# Substitutions in a minibinder against BioC

The binder covers a mostly helical patch on the biotin synthesis protein BioC from Bacteroidaceae. Lysine and arginine side chains make this surface positively charged, while a histidine, a phenylalanine and a leucine offer places to pack.

Target sequence: MKQIYIIQRHHPRLLLFFAGWGADETPFKEYRPEDSDFMVCYDYRTLDFDKSGLDEYKEINVIGWSMGVWAASQVMPQLSLPITHSIAINGTPYPIDQHRGIPPAIFRGTLDGLTGASLHKFLRRMCADGTAFRAFLQVTPRRPLEELREELAEIERINAKASLKAGSFHWQQAVAGSNDRIIPPANQLQAWKESGTPARQTEDAHYQEELFRHYLQELWTNN

Starting minibinder, 63 residues: MAEIFDEDFSFEDIVFFLQQYKKKYNIDLTEEKIIKLLLEYFGIEPEALSEDIVQEILKKINE

Computed backbone of the complex, before any changes:
Amino acid sequence: MKQIYIIQRHHPRLLLFFAGWGADETPFKEYRPEDSDFMVCYDYRTLDFDKSGLDEYKEINVIGWSMGVWAASQVMPQLSLPITHSIAINGTPYPIDQHRGIPPAIFRGTLDGLTGASLHKFLRRMCADGTAFRAFLQVTPRRPLEELREELAEIERINAKASLKAGSFHWQQAVAGSNDRIIPPANQLQAWKESGTPARQTEDAHYQEELFRHYLQELWTNN
Amino acid sequence: MAEIFDEDFSFEDIVFFLQQYKKKYNIDLTEEKIIKLLLEYFGIEPEALSEDIVQEILKKINE
């Protein structure tokens, strides 16, 4: 995957954010977590992860969004990093699953039918409304369509070969937006119920600026 | 106009996308380019676009 420091100031704390499919740092690079370094991870055509220097942090707070929940669940258990807090947002450790993730037929349809037009439909469905979609168009990721297709195909291949139990990484809490049109909220809640992770439902869409302002900028780790 | 476009996209969404595209690549959009972009990013067939619709889009993206 790609690992981009937004803030690298040698703070004792790191905010480690695993973004979704088709993401890069563009939508997230303006957030400023207080007294923290900030890393954005994306591009799951490989789950290779460079932990160099990350074990020097006193505290690492992990946030997974969308497919980033799966990616973090796969890589973090092997790394033995000083994780102090973890939250999953509009995601599940099961990327392709009828009841705990994106239904297999929907995932396959997205992959096989991927075009510039279907991608724009997907981006619109991520957002709560047209106003939010237009705001997202100002920060659209700068990745070519072929790369996005490869990423979905690799997620499918890695997931099919993964013998690792989903949920081997402990998520302390989860948030499922009731207006999430990408990963069914009921499927997210089911996944978290099975893993014993406390989950709450909000009225958020899959992508929502208020959601990211809260988790990428404001202090959510009270206590 | 809403019936000609995809039910997920408004006329305002399309105009805003084209404005962002102009800004991103620092170019002016011709009618021909607009038609190509609408097919590529919105799946709108050129046959669904009247001269009047394309002219209205061109007018709006230059406001």

None of these binders has been made or assayed, so every structure and binding outcome here is a prediction.

At the start, binder Asp6, Asp8, Glu12 and Asp13 form salt bridges among target Lys121, Arg125 and Arg134. Binder Phe9, in a loop, and Phe16 and Phe17, on the first helix, supply aromatic packing. On the second helix, Glu40 and Tyr41 meet target Ala117 and His120.

## Glutamine in place of Tyr41

By the model, this candidate is about as likely to bind as the starting design. Binder Tyr41 rests against target His120 and hydrogen-bonds to it through the backbone. Glutamine keeps both interactions and adds a side-chain hydrogen bond, perhaps offsetting the loss of the ring. The starting sequence remains the working design.

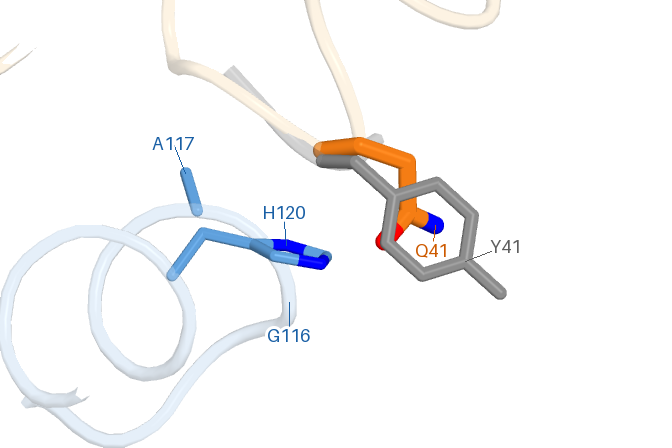
Glutamine (orange) in place of binder Tyr41 (gray), with target Gly116, Ala117 and His120 in blue. Dashes in these pictures mark polar contacts in a single prediction; the text goes by what most predictions agree on, which may be fewer bonds.

## Valine in place of Phe16

The model makes this candidate far less likely to bind. Binder Phe16 lies against target Arg134, Leu137 and Gln138, whereas the valine variant cannot be placed reliably. With its present set of contacts, the binder may depend on the reach of that ring. Phenylalanine stays.

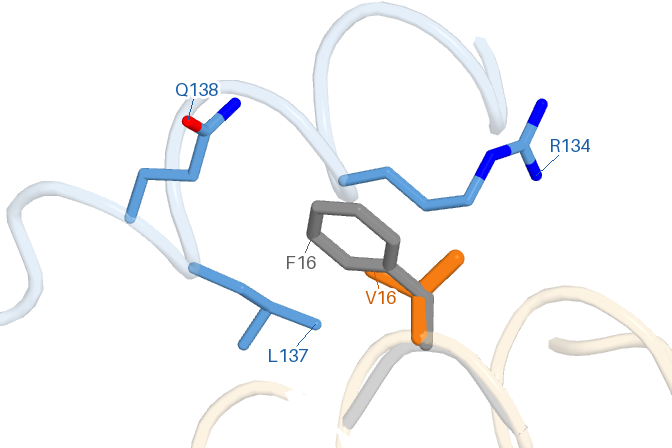
Valine in place of binder Phe16, overlaid on the earlier pose beside target Arg134, Leu137 and Gln138.

## Glutamine in place of Asp8, tryptophan in place of Gly43

Predicted binding becomes far less likely, and both substitutions are dropped. Binder Asp8 packs against target Lys121, pairs with Arg125 and makes a backbone hydrogen bond to Arg124; binder Gly43 only grazes target Ala117. No dependable pose emerges for the variant. Losing a negative charge could hurt, as could forcing a bulky ring into a glycine's loop position, but the effects cannot be separated.

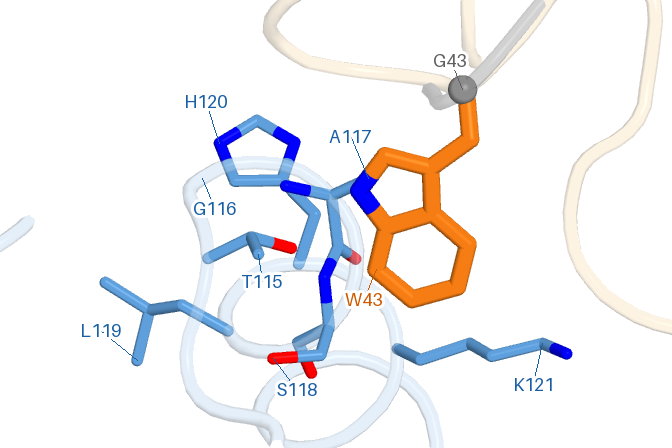
Tryptophan in place of binder Gly43, overlaid on the earlier pose with target Thr115 through Lys121.

## Lysine in place of Tyr41

Lysine leaves the design less likely to bind, by the model, and is set aside. Tyrosine's contacts with target His120 give way to an uncertain arrangement. Since glutamine is tolerated, the missing ring is an unlikely cause; added positive charge near a basic surface is more plausible.

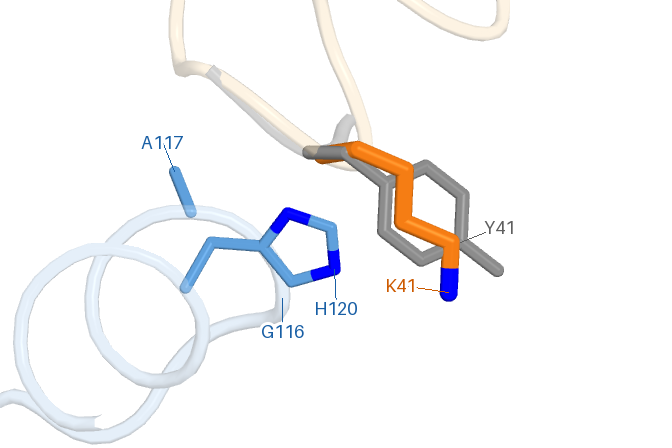
Lysine in place of binder Tyr41, near target Gly116, Ala117 and His120.

## Tyrosine in place of Phe16

This candidate is computed to be less likely to bind than the working design, which stays unchanged. Tyrosine adds a hydroxyl to the ring that meets target Arg134, Leu137 and Gln138. That polar group may be awkward to accommodate, though the variant's placement is too uncertain to tell.

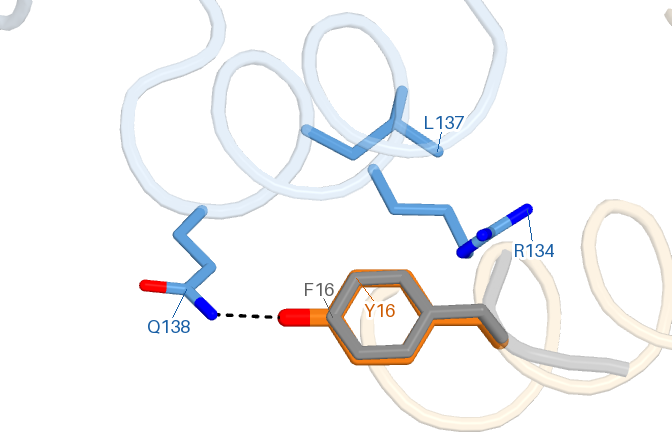
Tyrosine in place of binder Phe16, with target Arg134, Leu137 and Gln138.

## Leucine in place of Phe16, asparagine in place of Gly43

Together, these substitutions make binding far less likely in the model, so neither is kept. Leucine changes the shape presented to target Arg134, Leu137 and Gln138, while asparagine reduces the binder loop's freedom near target Ala117. The pair yields no trustworthy pose, and either change could be responsible.

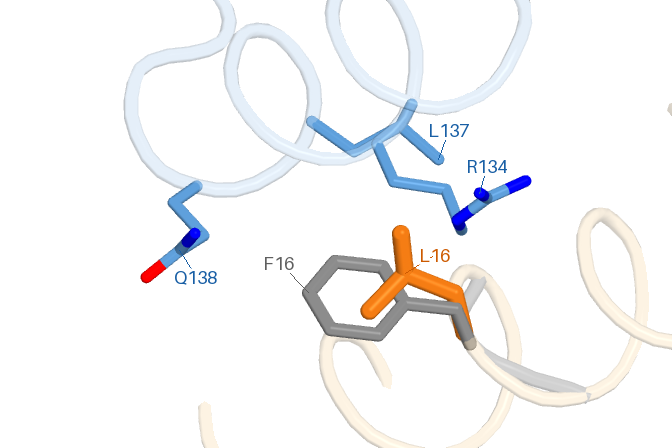
Leucine in place of binder Phe16, superimposed on the earlier pose near target Arg134, Leu137 and Gln138.

## Asparagine in place of Asp13

The resulting design is far less likely to bind, according to the model. Binder Asp13, on the first helix, sits against target Phe133 and forms a salt bridge with Arg134. Asparagine is similar in size but neutral, and its variant has no well-defined position on the target. This suggests that the charge matters, and aspartate stays.

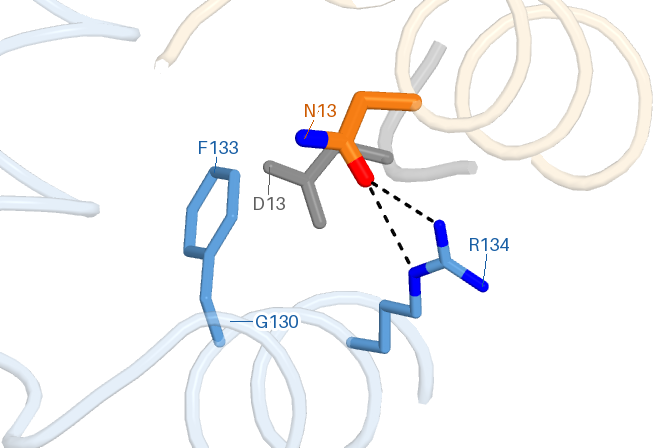
Asparagine in place of binder Asp13, beside target Gly130, Phe133 and Arg134.

## Serine in place of Asp6, valine in place of Gln20

By the model, this pair is more likely to bind, and it becomes the working design. Serine gives up the salt bridge from binder Asp6 to target Lys121 and finds no lasting partner. On the first helix, valine only brushes target Leu137 and Gln138, as glutamine does. A nonpolar side chain may suit that neighborhood, but the contacts do not explain the gain, and neither substitution can take the credit alone.

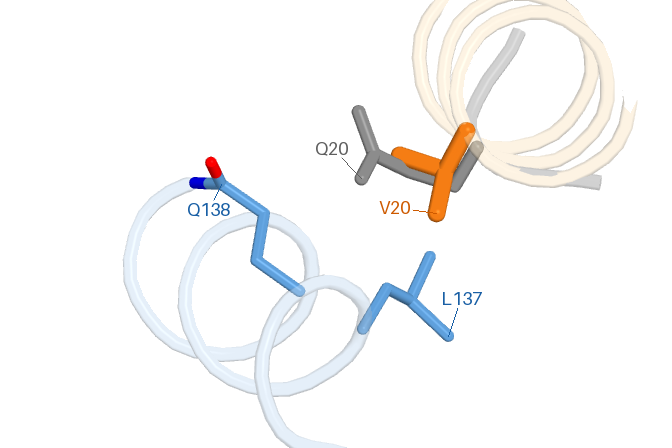
Valine in place of binder Gln20, with target Leu137 and Gln138.

## Arginine in place of Lys24

Arginine raises the predicted likelihood of binding and is carried forward. Binder Lys24, on the first helix, sits near the like charge of target Arg142. Arginine shares that drawback, but packs against Arg142 and hydrogen-bonds to both the backbone and side chain of target Thr140. Its broad, flat guanidinium group apparently gains enough to outweigh the loss of packing between binder Phe9 and target Arg124.

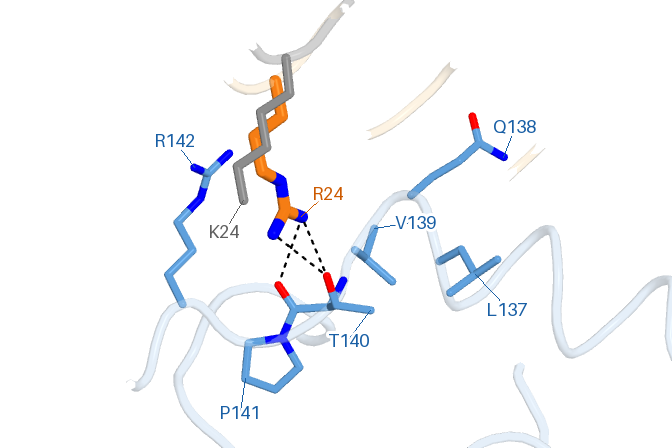
Arginine in place of binder Lys24, alongside target Leu137 through Arg142.

## Isoleucine in place of Phe17

Binding is far less likely with this substitution, by the model, so it is discarded. Binder Phe17 spans target His120 and Leu137, and the isoleucine variant finds no convincing pose. A shorter, branched side chain probably cannot bridge those residues.

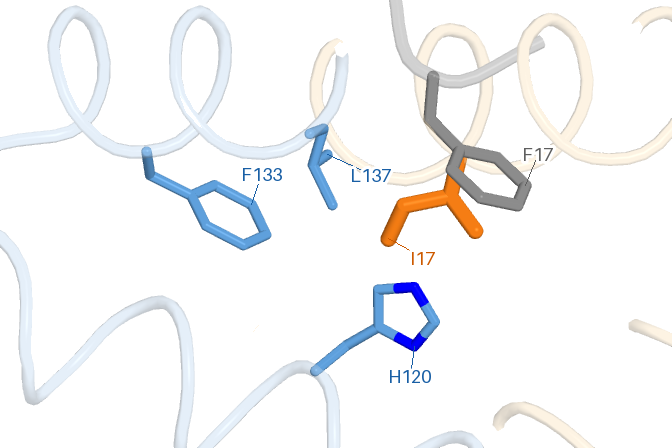
Isoleucine in place of binder Phe17, among target His120, Phe133 and Leu137.

## Glutamine in place of Tyr41, with Ser6, Val20 and Arg24 present

The model now finds the glutamine candidate more likely to bind, and it becomes the working design. As before, glutamine preserves the packing and backbone hydrogen bond with target His120 and adds a side-chain bond. This time binder Phe42 also settles against His120, which may explain why a previously neutral substitution helps.

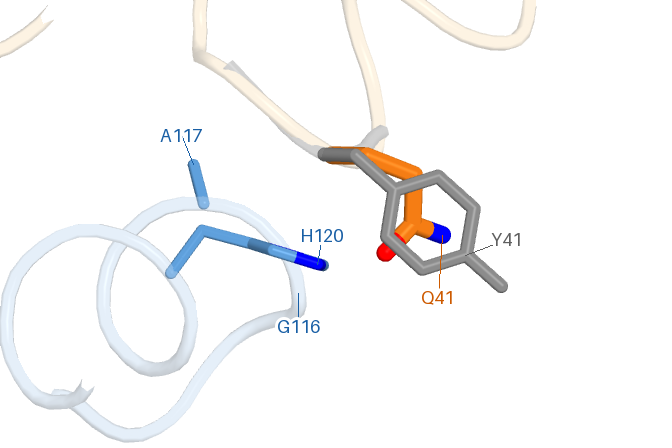
Glutamine in place of binder Tyr41, next to target Gly116, Ala117 and His120.

## Arginine in place of Ala48

The modelled likelihood of binding hardly moves. Neither side chain makes a persistent target contact from this binder loop, so the working design keeps alanine.

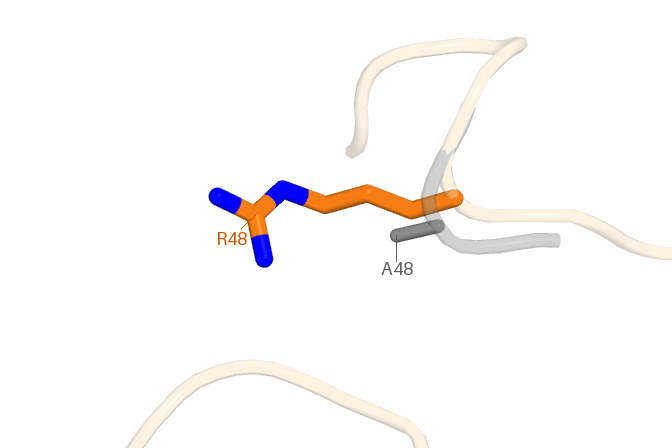
Arginine in place of binder Ala48, with no target residue near enough to draw.

## Valine in place of Phe16, with Ser6, Val20, Arg24 and Gln41 present

Here valine makes the design more likely to bind, by the model, and is adopted. It retains packing against target Arg134 and Leu137 but no longer reaches Gln138, and binder Glu12 loses its salt bridge to Arg134. Those losses do not explain an improvement. Given valine's large penalty in the starting design, the intervening substitutions may secure the binder well enough to make the ring dispensable.

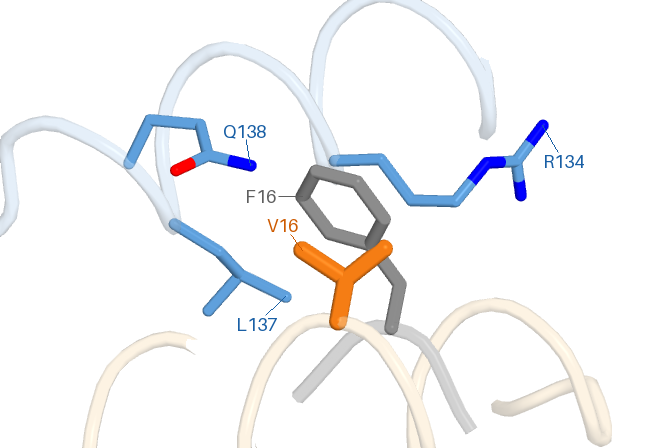
Valine in place of binder Phe16, facing target Arg134, Leu137 and Gln138.

## Proline in place of Glu31, methionine in place of Phe42

This pair is predicted to be about as likely to bind as the working design and is not taken up. Both positions belong to the binder's second helix. Residue 31 has no stable target contact in either form. Methionine trades phenylalanine's packing against target His120 for glancing contact with Ala117 and Lys121, suggesting that the ring is not essential, unless proline compensates.

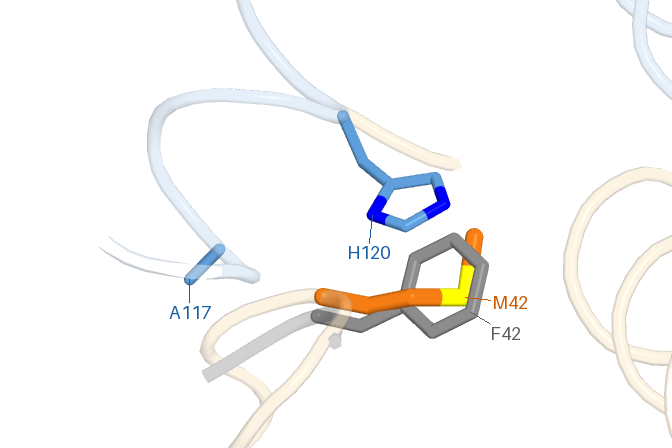
Methionine in place of binder Phe42, with target Ala117 and His120.

## Alanine in place of Arg24

With alanine, the model rates the design far less likely to bind, so arginine stays. A methyl group cannot reproduce the hydrogen bonds to target Thr140 or the long reach to Arg142, and the variant's pose is unresolved. Those contacts appear to be worth much more than relief from charge repulsion.

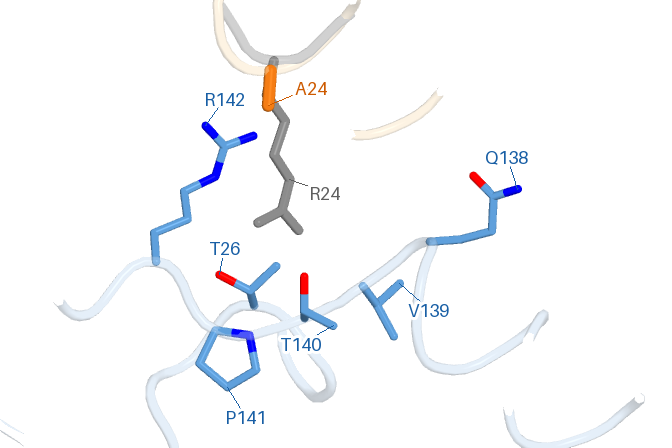
Alanine in place of binder Arg24, overlaid on the earlier pose with target Thr26 and Gln138 through Arg142.

## The final design and what this surface favors

The best design overall has serine in place of Asp6, valine in place of both Phe16 and Gln20, arginine in place of Lys24 and glutamine in place of Tyr41. By the model, it is far more likely to bind than the start, and its interface is confidently predicted.

Final sequence: MAEIFSEDFSFEDIVVFLQVYKKRYNIDLTEEKIIKLLLEQFGIEPEALSEDIVQEILKKINE

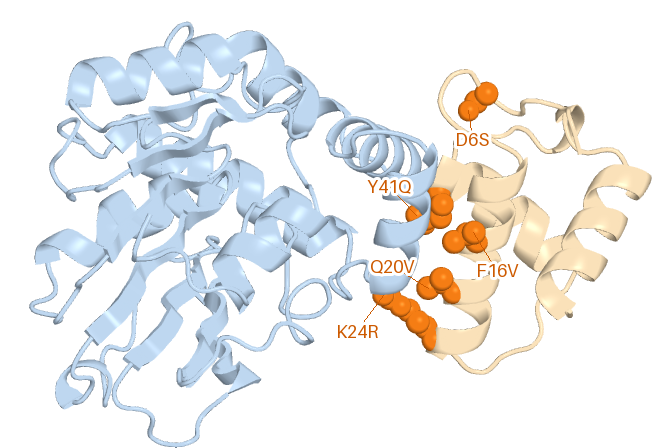
The final complex, with the target pale blue, the binder pale orange and side chains that differ from the start as orange spheres.

The predictions favor a first binder helix with a negative charge at position 13 for target Arg134, an aromatic ring at 17 across His120 and Leu137, and arginine at 24 for Thr140 and Arg142. Between these, binder Val16 packs against target Arg134 and Leu137, and Val20 against Gln138. Valine at 16 is favored only with the other substitutions present; the starting design prefers phenylalanine.

Around target His120, the predictions favor neutral, hydrogen-bonding glutamine at binder position 41, accompanied by packing from Phe9 and Phe42. Binder Asp8 now pairs with target Lys121, and binder Glu40 keeps a backbone hydrogen bond to target Ala117, though neither is varied on its own.

The changes to avoid in the binder, by the model, are neutralizing Asp13, swapping Phe17 for isoleucine, truncating Arg24 and putting lysine at position 41.